Reading a nanobody interface with alkylmercury lyase, one swap at a time

Our target is alkylmercury lyase from Mycobacteriales, possibly a single domain of it: MMNLEILYVPGCPNAAVLDQRLRRAATGQPMELHIAHRVVEDVDRARVTGMAGSPTLLVDGRDPFAIPGQAPSLSCRLYPREDGGLDGAPSVAVLHEALFPLAARS

Our starting binder is a nanobody of 118 residues: EVQLVESGGGLVQPGRSLTLSCAASGFTFDYAIMGWYRQAPGKQRELVAAIATDGTAYADSVKGRFTISRDNAKNSIYLQMNSLRPEDTALYYCARTEIDPDGARDVWGQGTQVTVSS

Here is the predicted structure of the unmutated complex.
Amino acid sequence: MMNLEILYVPGCPNAAVLDQRLRRAATGQPMELHIAHRVVEDVDRARVTGMAGSPTLLVDGRDPFAIPGQAPSLSCRLYPREDGGLDGAPSVAVLHEALFPLAARS
Amino acid sequence: EVQLVESGGGLVQPGRSLTLSCAASGFTFDYAIMGWYRQAPGKQRELVAAIATDGTAYADSVKGRFTISRDNAKNSIYLQMNSLRPEDTALYYCARTEIDPDGARDVWGQGTQVTVSS
């Protein structure tokens, strides 16, 4: 069982996209996912939960996309794409690698 | 139908400023991730600046010189380009990022030419 938390601000449309991409990333995997949605409305709560922009994914309590020096934030989080553009959530492929890293499959 | 109409390009001398505008229609603008891309002859299109609801991102080559902004009442984004250099010469595209469970892709306008030359 894998515990996932989606941290987001009210009205963020990308929280639902992240949820849908997580479910797609887990398709065909035997592991059961538990996805909780947690609304974060102020900077003090962002600091305590580790939200670094909306949405933030926590995998068993850790942000797999954390950057050194990243700060708590209520702003919209932008994720890089491989083609040089930006996205509102990590891609399905990136999420799959974060959830099911190759070393864990051996 | 999504429409993106860029304007404000032109020929300017190095060190001068231009403001690009992009009028958008055909989608819910207020939460859209919008951006400016540019393509010089013989080069790949590159991200210049992007704006979400309140967050921005910039290419390193333009930080401190270019500023992206949005006006939700006018369904528009803008690019203020200061201290222009010859290497900023390119066709500049307004873009909307389409985001769904399958991925993200950009929809571009037809572009506006910016030429920086003596």

Let's begin with the site, numbering residues sequentially along each chain rather than by an antibody scheme. The target offers a helical face bearing Pro13, Asn14, Val17, Gln20, Arg21 and Arg24, a loop running from Ser75 to Leu78, and strands that carry Arg81, Leu86 and Asp87.

The nanobody's CDR1 lies against target Pro13 and Leu78, its CDR2 meets the loop at Ser75 and Cys76, and its framework residue Leu47 rests on target Leu86. CDR3 spans the helix and the strands, where it faces several arginines. Every structure and outcome we discuss is a computed prediction, and experiments might tell a different story. At each step we look at one swap in the binder and compare the result with the parent, meaning the best design up to that point.

Step 1. D100T, in CDR3, scores above the parent and is carried forward. Binder Asp100 hydrogen-bonds to target Arg21 through its backbone, and threonine does the same. Elsewhere, binder Asp54 loses its bond to the backbone of target Cys76, and binder Pro101 loses touch with target Arg24. These contacts don't explain the gain, but they suggest that position 100 needs no negative charge, even near an arginine.

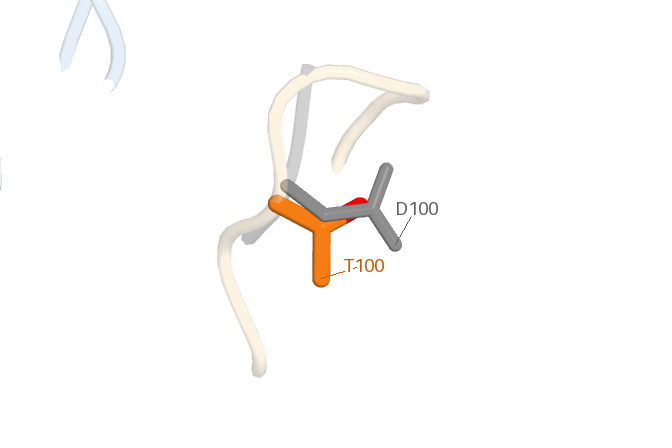
D100T is shown with the old side chain in gray and the new one in orange; target residues are blue in close-ups, but none is near enough to be drawn here. The close-ups each come from a single predicted structure, whose polar contacts are dashed; only those that persist from model to model count as bonds in the text.

Step 2. With Y31L, in CDR1, the design scores level with the parent, so the tyrosine stays. Binder Tyr31 only grazes target Gly11 and Pro13, and leucine finds no lasting partner at all. Meanwhile binder Asp54 trades its hydrogen bond to target Ser75 for one to the Cys76 backbone. So light a touch from the ring seems to cost little when it goes.

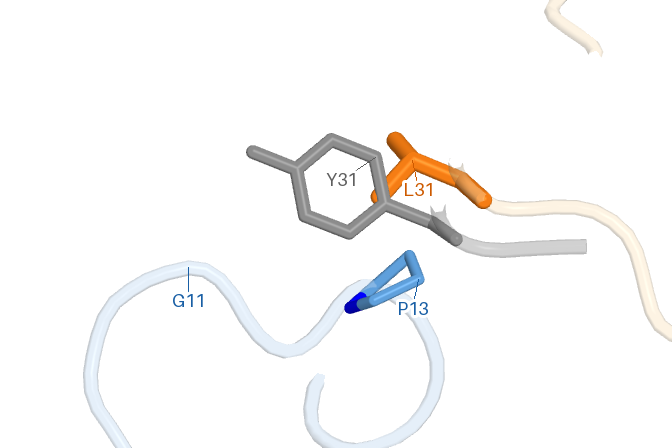
Y31L is shown beside target Gly11 and Pro13.

Step 3. T56M, in CDR2, makes no clear difference, and the parent stands. Binder Thr56 brushes target Leu78. Methionine is longer and more hydrophobic, which could suit a leucine neighbor, yet it never settles against the target. A hydrogen bond appears between binder Thr53 and the backbone of target Cys76, with no evident benefit.

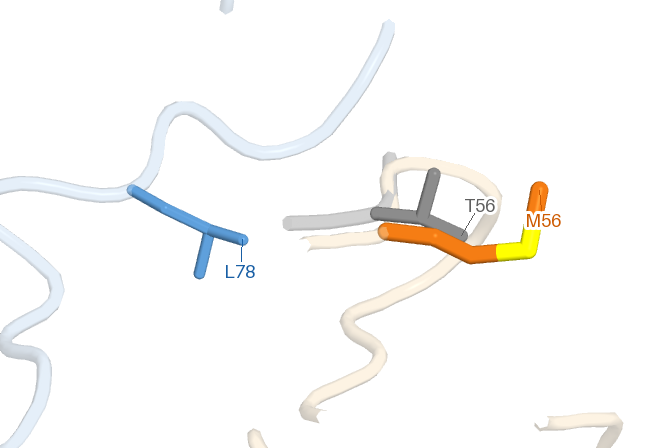
T56M appears with target Leu78.

Step 4. G55N, one position over, lifts the design above the parent, which now carries D100T+G55N. Binder Gly55 only skims target Ser75, whereas asparagine rests against it and hydrogen-bonds to the backbone of target Cys76. Binder Thr53 also comes to lie against Cys76 and bond to its backbone, and binder Ile33 gains contact with target Asp87. An exposed loop backbone offers polar groups that a small amide can satisfy, and that is a plausible source of the gain.

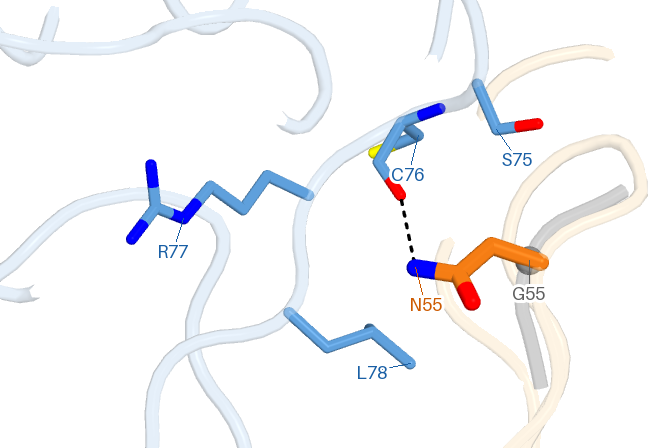
G55N is drawn with target Ser75, Cys76, Arg77 and Leu78.

Step 5. Back in CDR3, A104W scores about the same as the parent and is not kept. Binder Ala104 touches target Arg81 and Asp87, while tryptophan holds on to Arg81 alone. Binder Ile99 picks up target Asn14, Asp87 and Gly88, and binder Ile33 lets go of Asp87. The big ring appears to redistribute contacts without improving the fit.

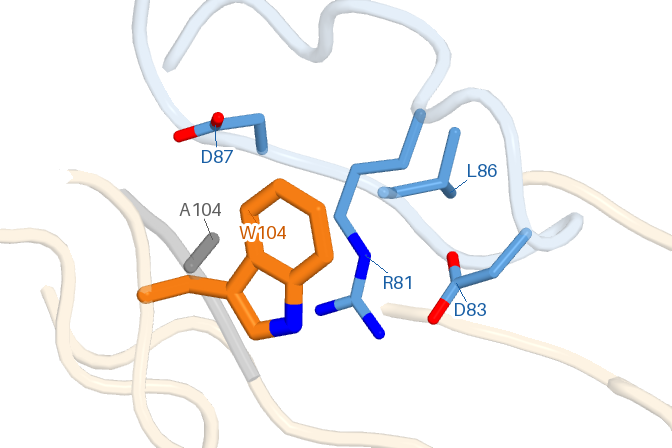
A104W is shown among target Arg81, Asp83, Leu86 and Asp87.

Step 6. T53Y, in CDR2, comes out even with the parent, so threonine remains. Tyrosine gives up binder Thr53's hydrogen bond to the backbone of target Cys76 and lies across both Ser75 and Cys76. The backbone of binder Asn55 gains a bond to target Ser75. Either the new contacts make up for the lost bond, or that bond is worth little.

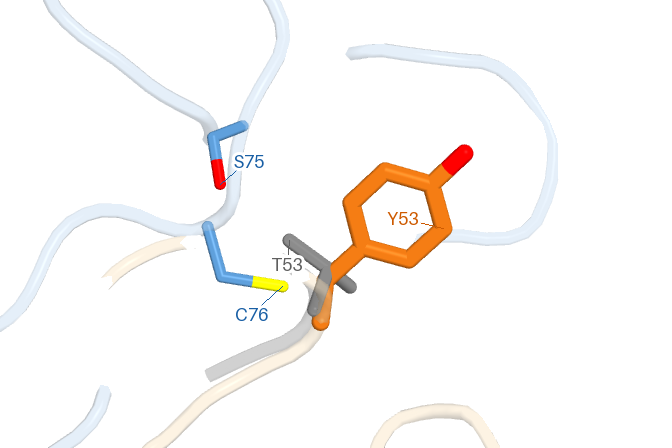
T53Y appears next to target Ser75 and Cys76.

Step 7. D106Y, in CDR3, scores far below the parent and is dropped. Binder Asp106 forms a salt bridge with target Arg81. Tyrosine still hydrogen-bonds to that arginine, and it also touches and bonds to target Asp83, but it has no charge. Elsewhere, target Asp87 exchanges binder Ala104 for Ile99, and binder Asn55 reaches target Leu78. The likely lesson is that the charge pair matters here, and neutral hydrogen bonds don't replace it.

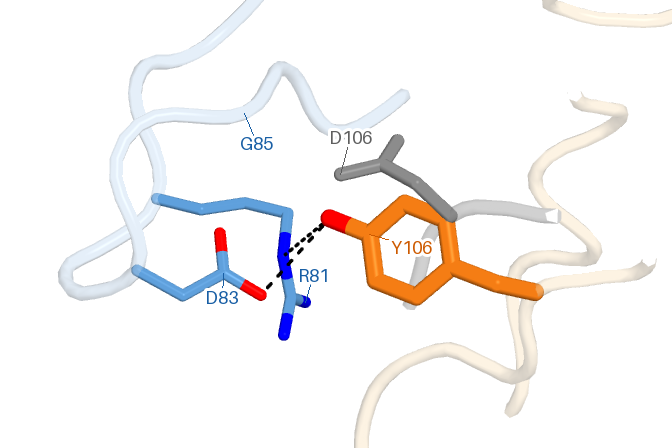
D106Y is drawn with target Arg81, Asp83 and Gly85.

Step 8. A52Q, in CDR2, falls below the parent, and alanine stays. Binder Ala52 nestles against target Cys76 and Leu78. Glutamine keeps Cys76 and adds a hydrogen bond to target Asn14, but loses Leu78. Its neighbor Thr53 loses both its bond and its close fit with Cys76, while binder Tyr37 gains a contact with target Gly85. A longer, polar side chain probably unsettles a spot where a methyl group fits snugly.

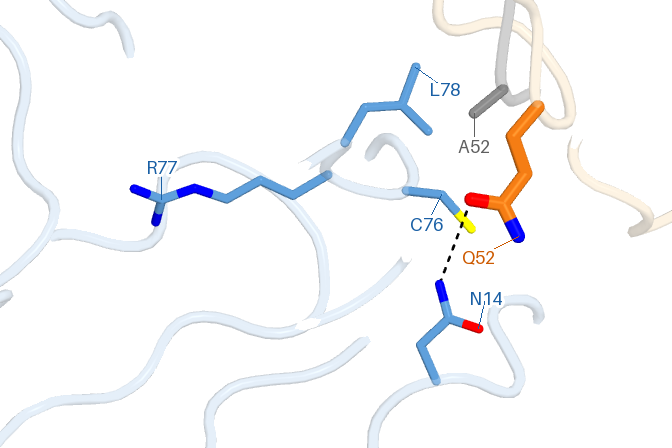
A52Q is shown with target Asn14, Cys76, Arg77 and Leu78.

Step 9. A57V, also in CDR2, scores on a par with the parent and is set aside. Alanine and valine both make only glancing contact with target Leu78, and nothing else shifts. This position seems too peripheral for a little extra hydrophobic bulk to count.

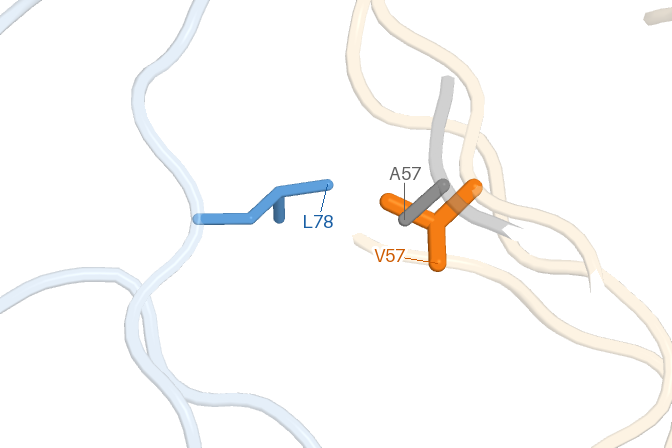
A57V appears beside target Leu78.

Step 10. For P101V, in CDR3, the result is much the same as the parent's, and proline is retained. Binder Pro101 leans on target Gln20. Valine extends that contact along the helix to Arg21 and Arg24, and binder Asn55 adds target Leu78. Apparently the loop can do without proline's rigidity, and touching more residues does not by itself improve predicted binding.

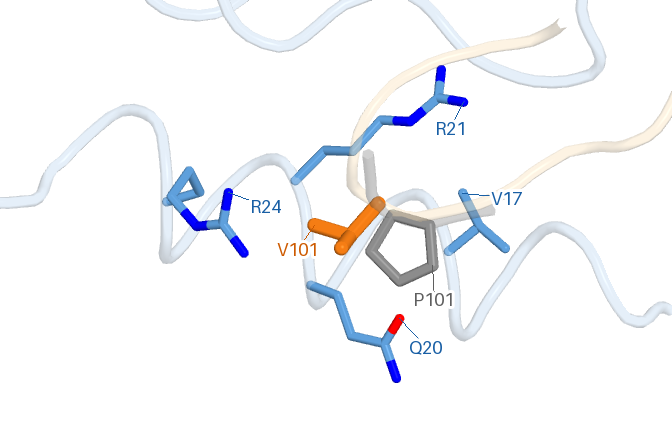
P101V is drawn with target Val17, Gln20, Arg21 and Arg24.

Step 11. I33H, in CDR1, lands far below the parent and is discarded. Binder Ile33 sits against target Leu78 and Asp87, linking the loop and strand parts of the site. With histidine, the complex has no reliably predicted arrangement, so we have no new contacts to read. We can only infer that a flat, polar ring is a poor substitute for a branched hydrocarbon beside Leu78.

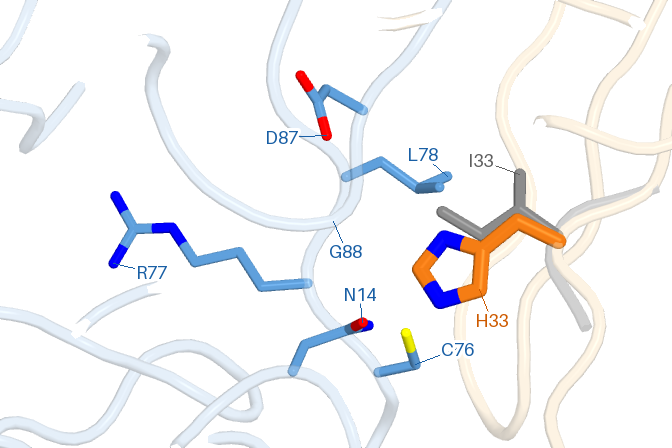
I33H is laid onto the parent's pose, with target Asn14, Cys76, Arg77, Leu78, Asp87 and Gly88.

Step 12. G103R, in CDR3, scores neither clearly above nor below the parent, which stays as it is. Glycine and arginine both hydrogen-bond to target Arg21 through the backbone, and binder Pro101 adds a backbone bond to the same residue. You might expect two arginines to repel, but the new side chain presumably keeps its distance.

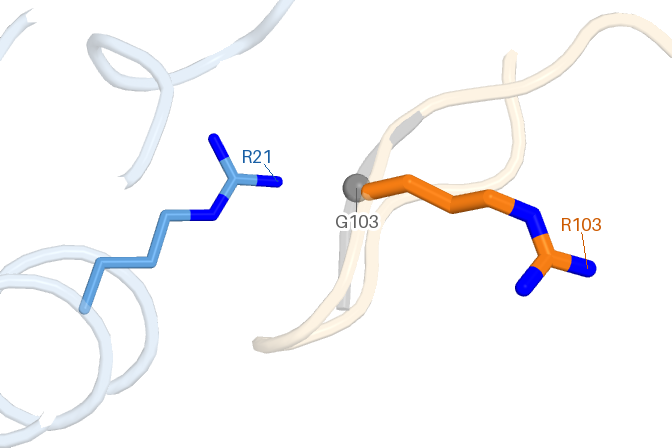
G103R is shown with target Arg21.

Step 13. The CDR3 swap I99L roughly matches the parent and is not adopted. Binder Ile99 rests on target Val17, and leucine keeps that contact while reaching target Asn14 and Gly88. Binder Asp102 gains a bond to target Val92, backbone to backbone, but binder Ile33 loses target Asp87. The hydrophobic pairing survives, and the other changes may cancel out.

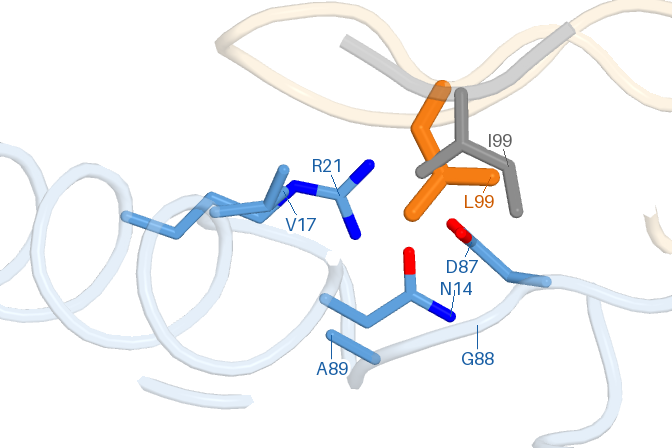
I99L appears among target Asn14, Val17, Arg21, Asp87, Gly88 and Ala89.

Step 14. At the same position, I99K scores below the parent and is rejected. Lysine abandons target Val17 and only just reaches Arg21. CDR2 rearranges too: binder Ala52 loses target Leu78 and binder Thr53 loses Cys76, while binder Asp54 and Asn55 make new contacts with that loop. The probable cost is the lost hydrophobic contact, perhaps compounded by a positive charge near an arginine.

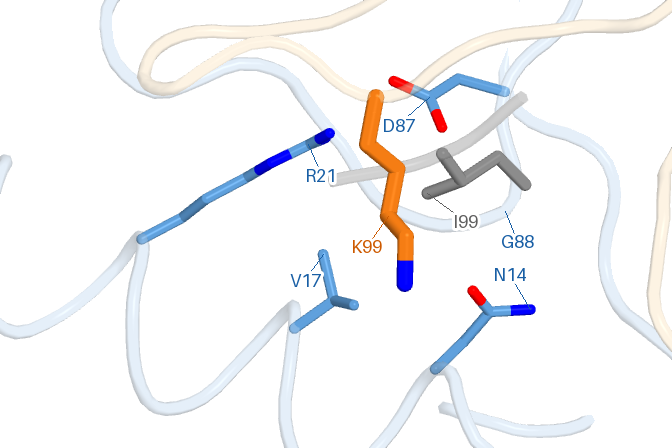
I99K is drawn with target Asn14, Val17, Arg21, Asp87 and Gly88.

Step 15. T53W, in CDR2, leaves the design level with the parent, and threonine again remains. Tryptophan forfeits the hydrogen bond to the backbone of target Cys76, still lies against that residue, and stretches to target Val9. Binder Asn55 gains a backbone bond to target Ser75, binder Tyr37 meets target Gly85, and binder Ile33 parts from target Asp87. Together with the tyrosine result, this suggests that position 53 has room for a ring but no need of one.

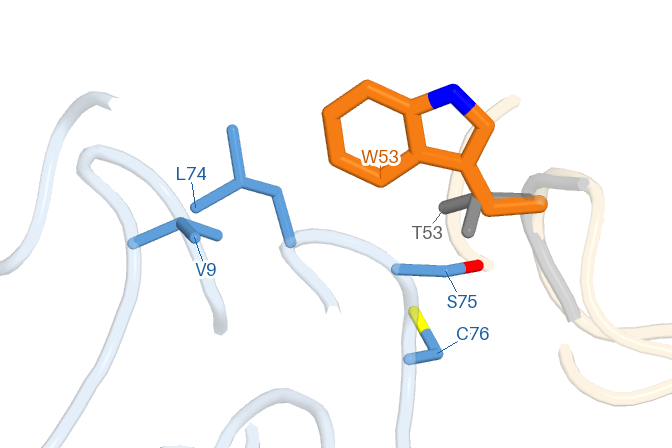
T53W is shown with target Val9, Leu74, Ser75 and Cys76.

Step 16. N55Y, in CDR2, sends the design far below the parent, so asparagine is kept. Tyrosine touches target Leu78, but gives up binder Asn55's contact with target Ser75 and its bond to the Cys76 backbone. Binder Ile33 no longer rests on target Asp87, nor binder Thr53 on Cys76. Asparagine has now outscored both glycine and tyrosine, which points to its compact amide as the useful feature. The ring's bulk may add to the damage.

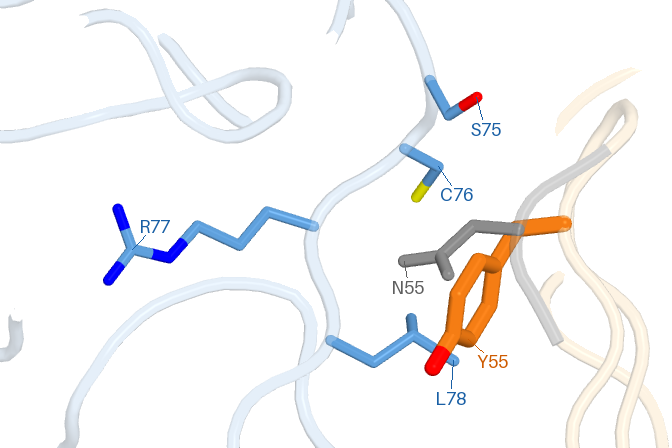
N55Y appears with target Ser75, Cys76, Arg77 and Leu78.

Step 17. D102W, in CDR3, scores about even with the parent and goes no further. Binder Asp102 forms a salt bridge with target Arg24, and tryptophan lies against the same arginine instead. Aromatic rings often pair well with arginine, so this may be a fair exchange, or the bridge may contribute little. Compare position 106: two salt bridges in one loop need not be equally replaceable.

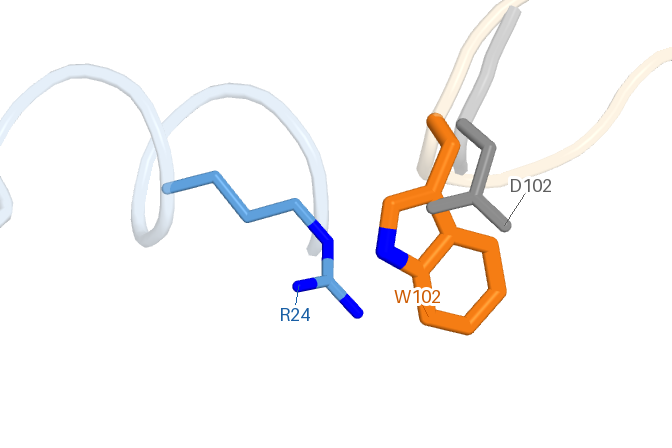
D102W is drawn beside target Arg24.

Step 18. I99V, in CDR3, scores above the parent and takes its place. Valine, one carbon smaller than isoleucine, keeps the contact with target Val17 and adds Gly88. Leucine also reaches Gly88 without any gain, so that contact alone cannot be the explanation. Perhaps the more compact side chain fits between helix and loop with less disturbance, since binder Ile33 stays on target Asp87 with valine but not with leucine.

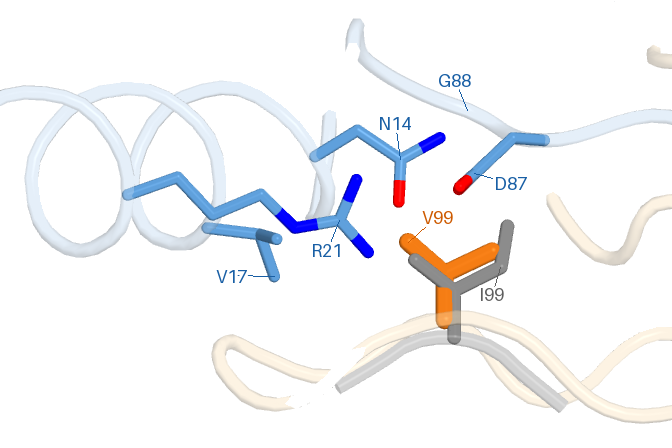
I99V is shown among target Asn14, Val17, Arg21, Asp87 and Gly88.

The best design of the series is D100T+G55N+I99V. It scores far above the start, and its interface is predicted with confidence. Here is its sequence: EVQLVESGGGLVQPGRSLTLSCAASGFTFDYAIMGWYRQAPGKQRELVAAIATDNTAYADSVKGRFTISRDNAKNSIYLQMNSLRPEDTALYYCARTEVTPDGARDVWGQGTQVTVSS

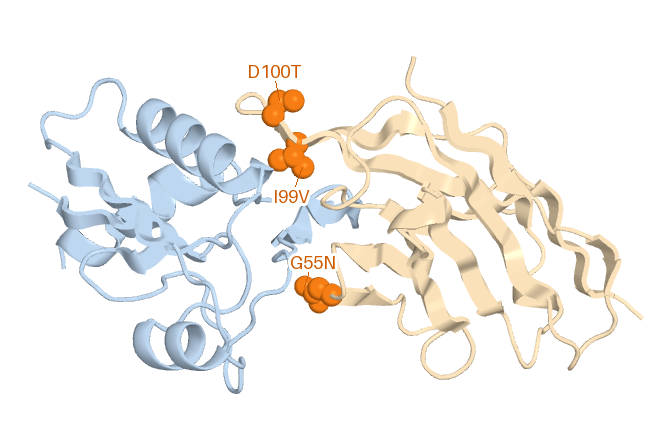
The whole final complex has the target in pale blue and the binder in pale orange, with the side chains of D100T+G55N+I99V as orange spheres.

So what does this target want from a binder? At its Ser75 to Leu78 loop, the predictions favor a close fit: a branched hydrophobic residue like isoleucine at binder position 33 against Leu78, a small one like alanine at 52, and asparagine at 55 to bond with the Cys76 backbone. On the strands, they favor a negative charge at binder position 106, paired with target Arg81. On the helix, they favor a compact hydrophobic residue at binder position 99 against target Val17, with valine the best of those tried. They also prefer threonine to aspartate at 100, although there, as at 103, it is the backbone that holds target Arg21.

Binder positions 31, 53, 56, 57 and 101 to 104 tolerate the swaps tried, but those swaps bring no predicted gain in binding. What the predictions advise against is a polar ring at 33, a longer polar side chain at 52, a bulky aromatic at 55, a positive charge at 99, and a neutral ring in place of the acid at 106.